A helical minibinder against a PH domain-containing protein from Zymoseptoria tritici

A protein surface that mixes nonpolar and polar side chains poses a double problem. A partner must fit the nonpolar parts closely enough to exclude water, while compensating any charged or hydrogen-bonding groups that it covers. The site considered here, on a PH domain-containing protein from Zymoseptoria tritici, is such a surface, built mostly from helices. The partner is a 66-residue minibinder.

Target sequence: MASLRDDHESKPSLSAMFSNFTSADVTKWLENMEALLIQAQGYLMDSITTPDQHTQAEQRQMQDANQKFKLAKIAAARAGYLPGGEPDGRSQAELHQEMVELLEQLMTTIMLVSETAQVRRVAMVGSRSDGK

Starting binder: SLAERYDRLAEEYLAAARRESDPERRRTLIRKAVIVRIMRPLEAAGNGPARPLIEYLRKRLEGEER

Structure prediction before any mutation:
């Protein structure tokens, strides 16, 4: 059990908060995260068409969020919380833990890209009058 | 409704961010709006398995008030 070598106080583990989710809770959570992902993508669309110094980092964050969403759905299916999972050979406890960790990681990634999208939108309003 | 109150709160944080000249404080206000956006659908689900997550997000929202 050497994985806790750091032993420093960190924020409470979000994975513990997902451990009691039912299949319905997981399904609804993923739908909600997808809605936020779609909203962030819409807000960042202008940076793709009119790139600036922030565009590359924004695109990377968006790619990371999309990838995490896909991975979370795959893990949920493997753990039996969504249909379409394929046999993996791991125990149910291991599959459940992987899903829980990815649900947490997905929230973190969605929070980051949503924040970035709103910063872009606020900055665009503030810079509109910069016509020179 | 509860959803409408959350939408209004998020809009208030974003409106405050638009008026804020300090970049750090502006980003904090935006982060609060994002937290509220995540909390909105969880509150609609009630007190079930999502309650610990709701409490975590509330504490995080309060921590951003500092």
């Amino acid at each position: 059990m050497a994985s806790l070598r750091d032993d420093h106080e960190s924020k409470p583990s979000l994975s513990a908060m997902f451990s009691n989710f039912t299949s319905a809770d997981v399904t609804k959570w993923l739908e909600n995260m997808e809605a936020l992902l779609i909203q962030a993508q819409g807000y960042l669309m202008d940076s793709i068409t009119t790139p600036d110094q922030h565009t590359q980092a924004e695109q990377r964050q968006m790619q990371d969020a999309n990838q995490k969403f896909k991975l979370a759905k795959i893990a949920a299916a493997r753990a039996g919380y969504l249909p379409g999972g394929e046999p993996d050979g791991r125990s149910q406890a291991e599959l459940h833990q992987e899903m829980v960790e990815l649900l947490e990681q997905l929230m973190t990634t969605i929070m980051l890209v949503s924040e970035t999208a709103q910063v872009r939108r606020v900055a665009m309003v503030g810079s509109r009058s910069d016509g020179k | 409704s509860l959803a409408e109150r959350y939408d209004r709160l998020a809009e208030e944080y974003l409106a405050a961010a638009r008026r804020e000249s300090d970049p750090e404080r502006r980003r904090t206000l935006i982060r609060k709006a994002v937290i509220v956006r995540i909390m909105r659908p969880l509150e609609a689900a009630g007190n079930g398995p999502a309650r610990p997550l709701i409490e975590y997000l509330r504490k995080r929202l309060e921590g951003e008030e500092r």

All structures and binding effects described here come from computation rather than measurement. Each variant is compared with its parent, the best design up to that point.

In the starting model, binder helix 2 runs from target V122 and E115, past M111, to W29 and N32. Helix 3 covers a largely nonpolar patch that includes target L14, M17, F18, F21 and M107, while helix 1 touches target Q118 and V122.

Relative to the parent, L53I seems to disfavor complex formation in the model. Binder L53, in helix 3, rests against target M17, F18, W29 and M107. Isoleucine keeps M17 and F18 and reaches target F21, but gives up W29 and M107. Since the side chains are isomers, the likely cause is shape: branching nearer the backbone sends the same bulk elsewhere.

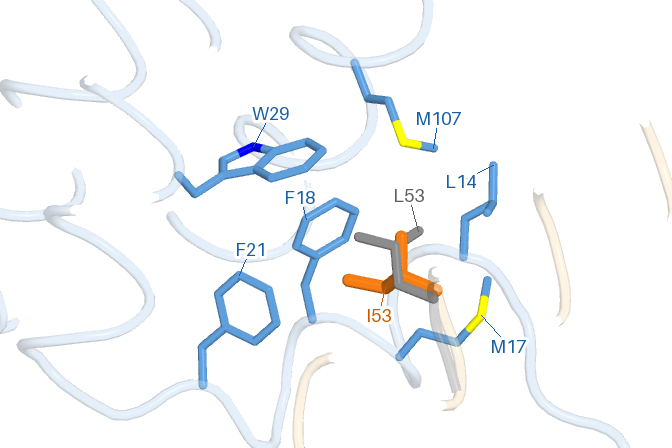
L53I, with the old side chain in gray, the new one in orange, and target residues including M17, F18, F21, W29 and M107 in blue. Dashes in these pictures mark polar contacts in a single prediction; the description keeps to bonds found in a majority of the models.

Against the target, the Y56L variant is predicted to perform worse than the parent. The tyrosine in helix 3 spans target L14 and M17, whereas leucine reaches only L14. Binder L53 also picks up target L14, but binder R18 and P49 lose contacts. An aromatic ring appears to cover this patch better.

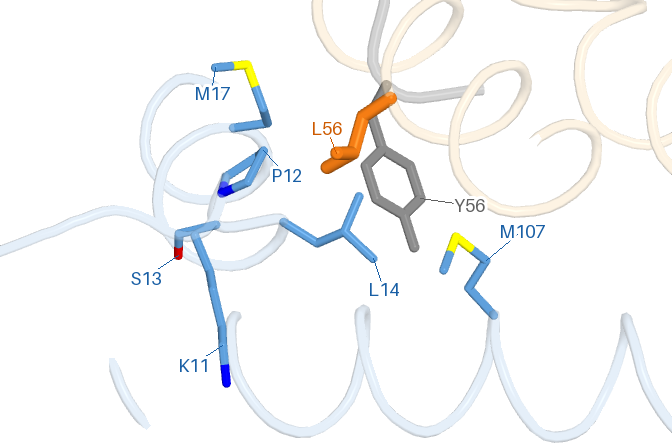
Y56L beside target P12, L14 and M17.

In the calculations, the I30K form performs on a par with the parent. Binder I30, in helix 2, sits among target E115, Q118, V119 and V122. With lysine, the binder adopts a different pose in which this residue touches only V122. The tie therefore does not show that the original niche accepts a charge, and the mutation is not kept.

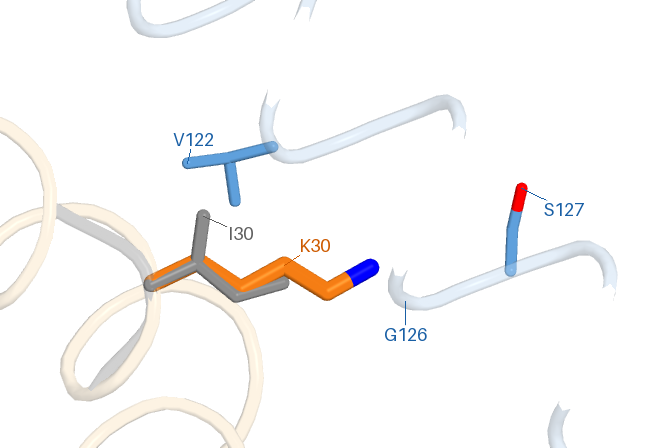
I30K near target V122, G126 and S127, with the old binder laid onto the new pose.

The L42G variant is expected to show much weaker binding than the parent. The leucine in helix 2 leans on target W29, and with glycine the complex can no longer be modelled reliably. Glycine both removes nonpolar surface and tends to destabilize helices, and either could contribute.

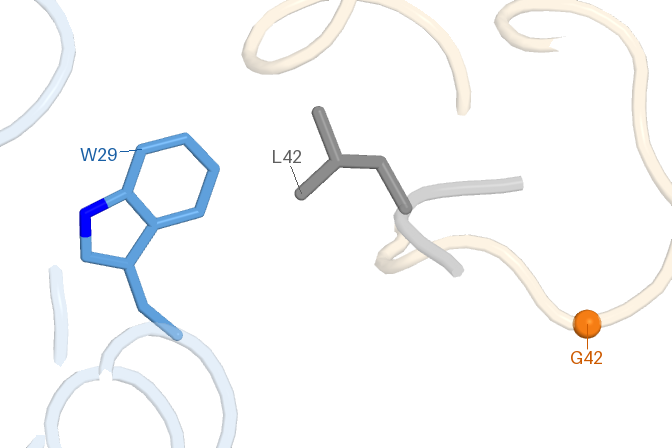
L42G beside target W29, with the variant laid onto the parent's pose.

Introducing V34F brings a steep decline in predicted binding. Binder V34 lies midway along helix 2, against target M111 and S114. The variant yields no trustworthy placement, so its contacts are unknown, but a phenyl ring may simply be too large where the helices approach each other.

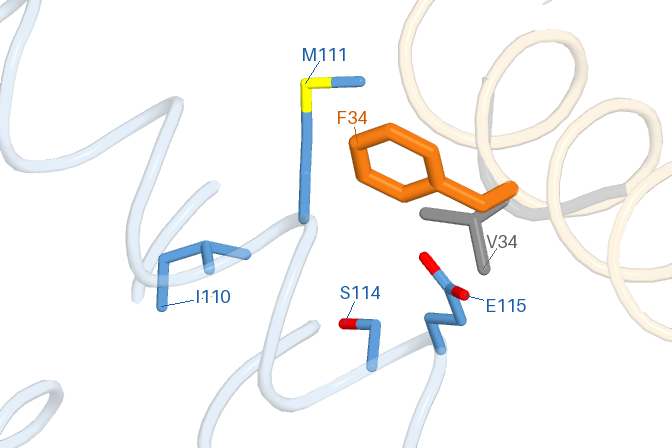
V34F near target M111 and S114, with the variant laid onto the parent's pose.

Here L14Q, in binder helix 1, is examined. Modelled binding is greatly diminished by it. Leucine packs against target Q118, and glutamine forms a hydrogen bond to that residue instead. An amide must give up bonds to water to make such a bond, so the exchange may not repay the lost packing.

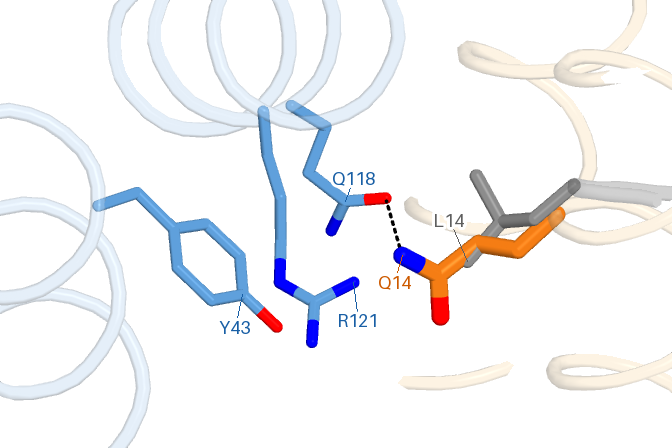
Binder L14Q with target Y43, Q118 and R121.

Compared with the parent, R27F is predicted to disfavor complex formation strongly. The arginine in helix 2 lies against target E115 and forms a salt bridge with it. Phenylalanine offers the carboxylate no polar partner, which may be why no dependable binding arrangement emerges.

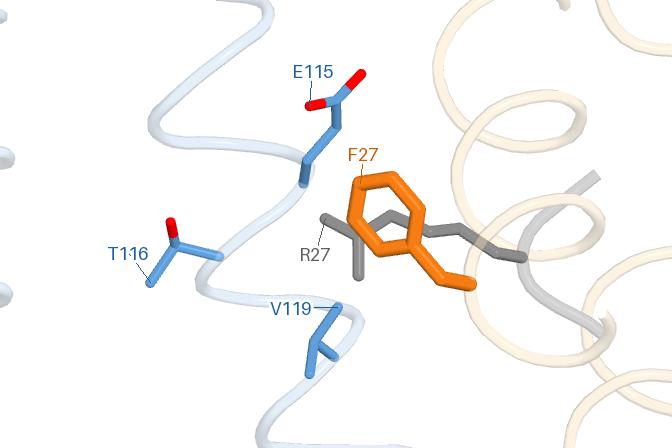
R27F with target E115, T116 and V119.

The I30V variant is computed to perform better than the parent. Valine, shorter by a methylene group, keeps target E115, Q118 and V119 but lets go of V122. Farther along helix 2, binder I38 gains target M33 and L36, suggesting that the smaller side chain lets the helix settle more favorably. I30V is carried forward.

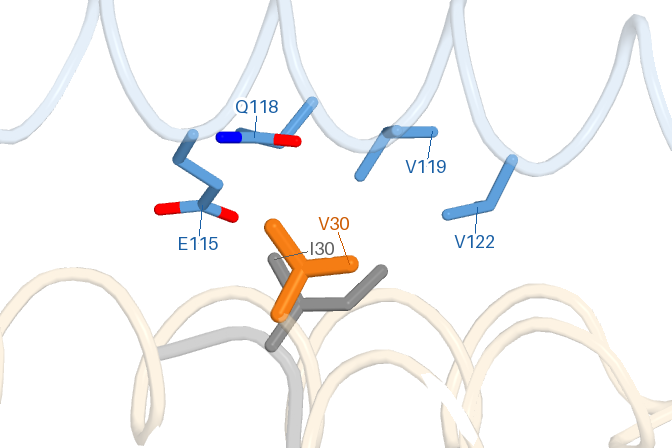
I30V among target E115, Q118, V119 and V122.

Against the target, the modelled I38F form performs worse than this new parent. Binder I38 touches target W29, M33, L36 and M111. Phenylalanine retains them all and adds target M107 and I110, while binder R37 gains L36. The contacts do not explain the decline, although crowding is possible.

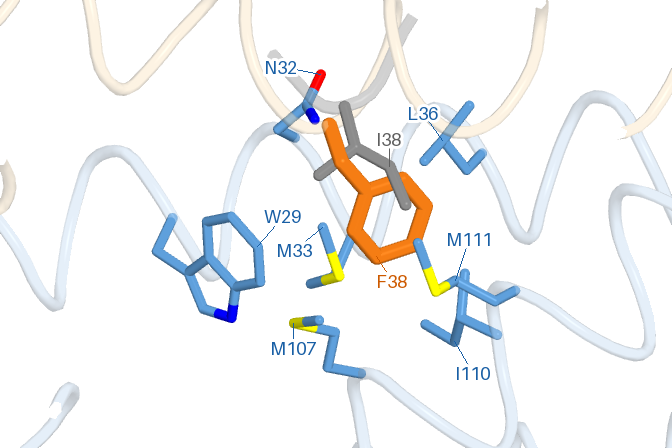
I38F among target W29, M33, L36, M107, I110 and M111.

The A50I variant is expected to bind about as well as the parent. Alanine in helix 3 only grazes target F21, whereas isoleucine rests on target F21 and D25. Binder I38 gains a backbone hydrogen bond with target N32, but binder L53 loses target M17 and M107. Gains and losses plausibly cancel, and alanine stays.

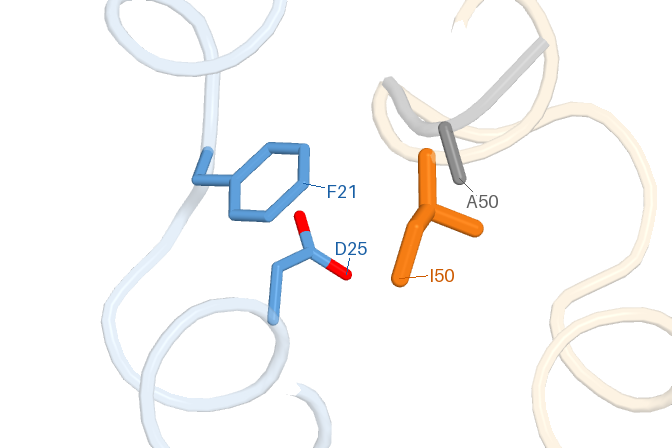
A50I beside target F21 and D25.

Introduce I35W, and the result is a large drop in computed binding. The isoleucine in helix 2 meets target M111, and tryptophan extends to target M107 as well. Helix 3 gains contacts, but binder I38 loses target M33 and L36, and binder R27 loses target V119. The bulky indole may unseat its own helix.

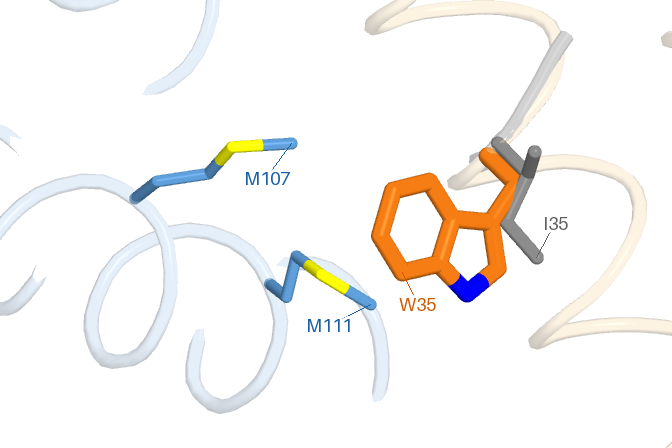
I35W with target M107 and M111.

Next, R27Y is examined. Predicted binding is diminished by it. Tyrosine preserves the arginine's packing against target E115 and V119 but replaces the salt bridge with a hydrogen bond, and binder I35 loses target M111. Together with R27F, made on an earlier parent, this suggests that a neutral donor only partly substitutes for a positive charge.

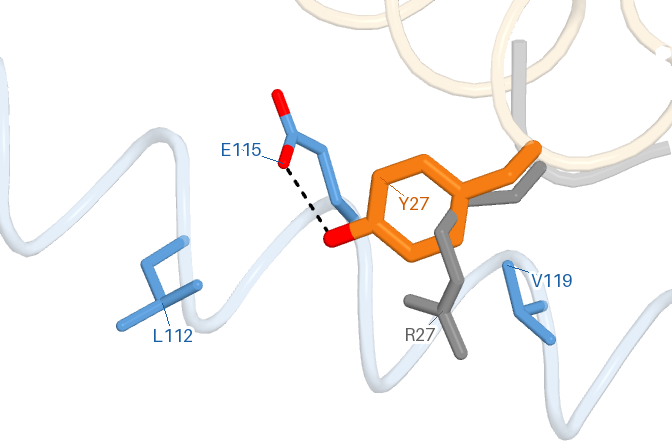
R27Y with target L112, E115 and V119.

Relative to the parent, R31W seems to disfavor the modelled complex markedly. Binder R31, a helical turn beyond R27, also forms a salt bridge with target E115. Tryptophan touches target E115 and M111 but cannot pair with the charge, and binder R27 and I35 lose contacts. The added nonpolar surface apparently cannot replace the ion pair.

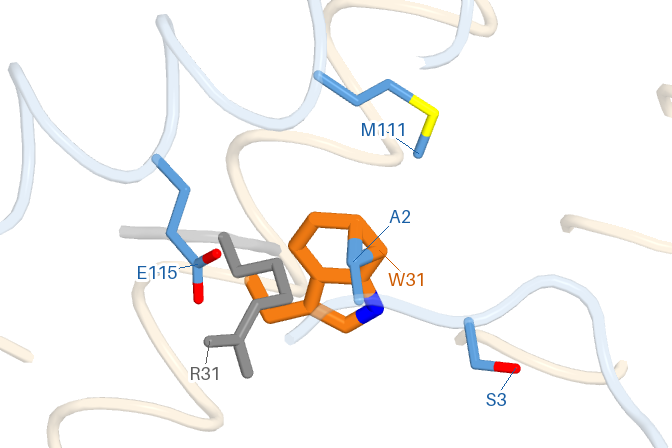
R31W beside target M111 and E115.

Against the target, the Y56T variant is predicted to perform far worse than the parent. Where tyrosine covers target L14 and M17, threonine makes no persistent contact, and binder I35, I38 and L53 each lose some packing, though L53 gains target L14. As with Y56L, a smaller side chain seems unable to span the patch.

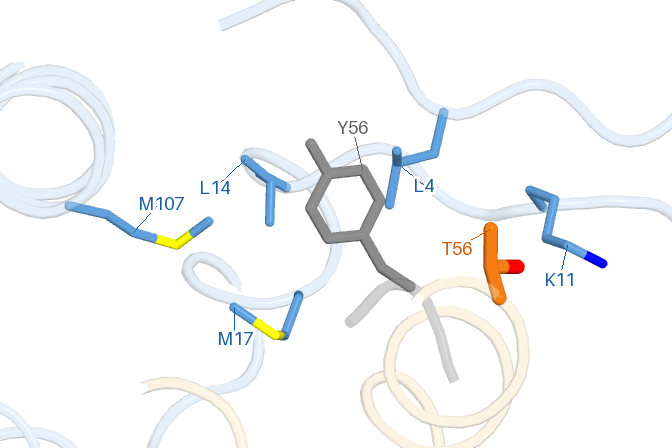
Y56T near target K11, L14 and M17.

In the model, the P41V form performs better than the parent. Proline in helix 2 touches target N32, whereas valine meets target L36, and the pose shifts. Binder V30 trades target E115 for V122, binder V34 trades target M111 for Q118, and binder R37 gains a backbone hydrogen bond with target Q39. The benefit could come from the nonpolar contact, the new seating or the restored backbone NH, which proline lacks. P41V joins I30V in the parent.

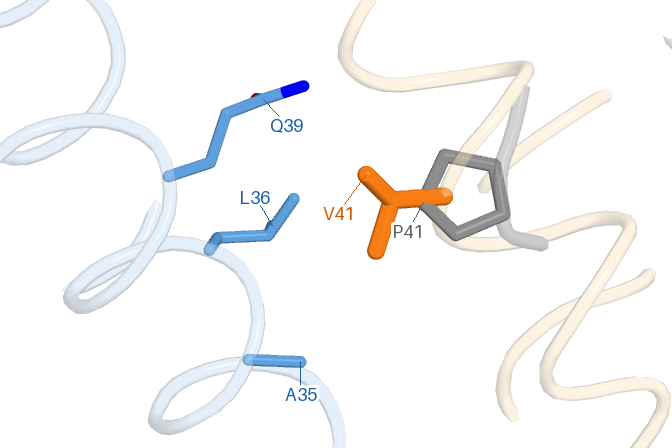
P41V near target A35, L36 and Q39, with the old binder laid onto the new pose.

The R37A variant is expected to show far weaker binding than this parent. Besides its bond with target Q39, binder R37 lies against target Y43. Alanine holds neither, and the pose shifts, returning binder V30 and V34 to their earlier partners. The long side chain probably helps secure the newer seating.

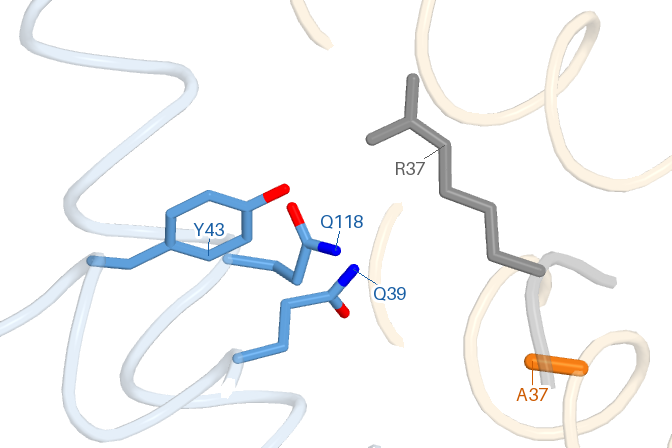
R37A with target Q39, Y43 and Q118.

Introducing P52A produces a sharp fall in predicted binding. Proline and alanine at this helix 3 position both touch target M17, so the local contact does not account for it. The pose shifts, however, and binder R37 loses its bond with target Q39. Proline's constrained backbone may help position the helix.

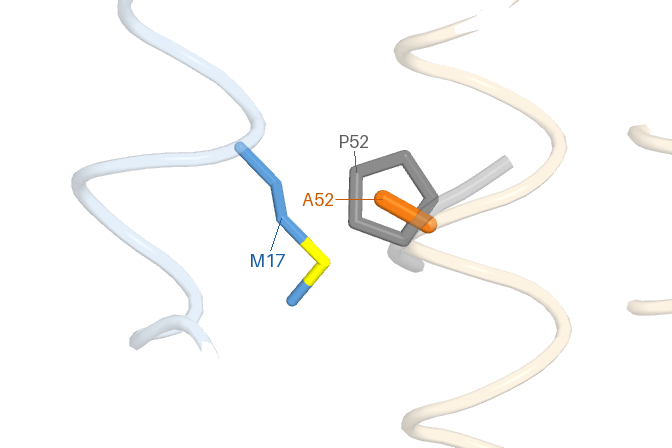
P52A beside target M17, with the old binder laid onto the new pose.

Here K59V is considered. Computed binding is essentially unaffected by it. Lysine and valine, late in helix 3, both touch target P12, suggesting that this contact needs neither length nor charge. The parent keeps lysine.

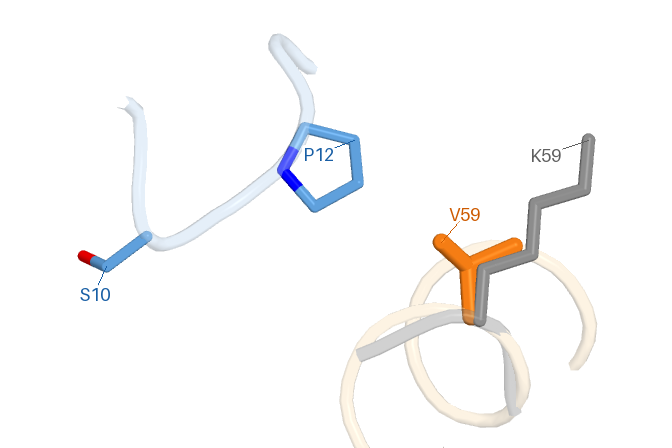
K59V near target S10 and P12.

Relative to the parent, N47D is predicted to disfavor complex formation severely. Binder N47, in the loop between helices 2 and 3, rests on target K28 and hydrogen-bonds to target N32. Aspartate keeps no stable contact despite the lysine's opposite charge, and binder R37 loses its bond with target Q39. A carboxylate cannot donate a hydrogen bond as an amide can, which may be the important difference.

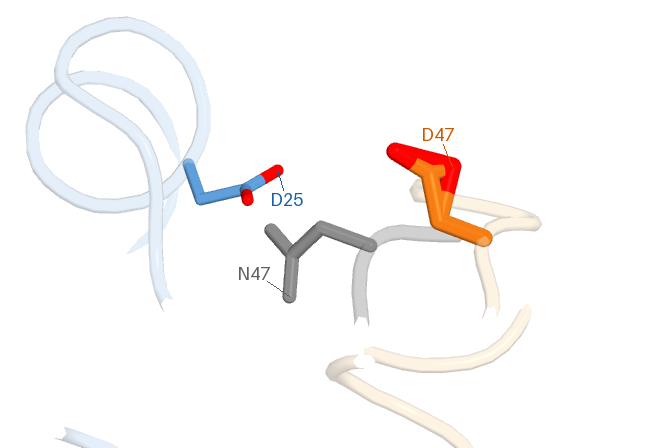
N47D near target D25, with the old binder laid onto the new pose.

The best design overall is I30V/P41V, which has a confidently modelled interface and is predicted to bind far better than the starting design.

Final binder: SLAERYDRLAEEYLAAARRESDPERRRTLVRKAVIVRIMRVLEAAGNGPARPLIEYLRKRLEGEER

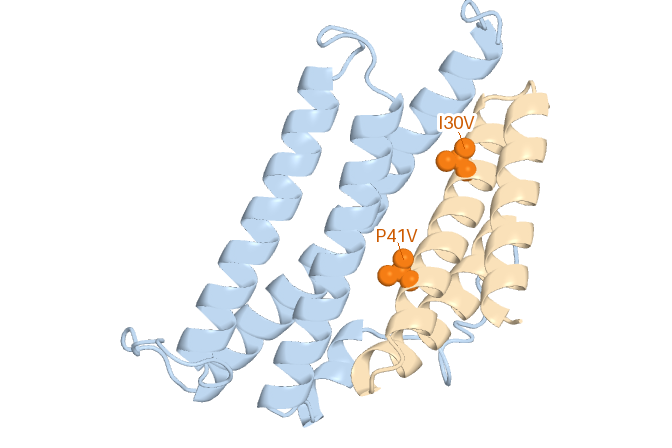
The final complex, with the target in pale blue, the binder in pale orange and the side chains of I30V/P41V as orange spheres.

For this target, the predictions favor a helix 2 with modestly sized aliphatic side chains: V30 against target Q118, V119 and V122, V34 beside target S114, I35 and I38 on target M111, and V41 on target L36. Aromatic replacements at binder positions 34, 35 and 38 are disfavored, even where they add contacts. Elsewhere on the binder, the models prefer leucine at 14, 42 and 53, proline at 52 and the broad ring of tyrosine at 56, while positions 50 and 59 tolerate the substitutions tried.

Around this nonpolar face, the predictions favor particular polar groups. Binder R31 pairs with target E115, binder R37 engages target Q39 and Y43, and binder N47 bonds to target N32. Arginine is also preferred at binder position 27, although in the final pose it rests on target V119 without its earlier salt bridge. On this evidence, the changes to avoid are exchanging these arginines for rings or short side chains, turning the loop amide into an acid, and trimming the side chains that cover target W29 and L14.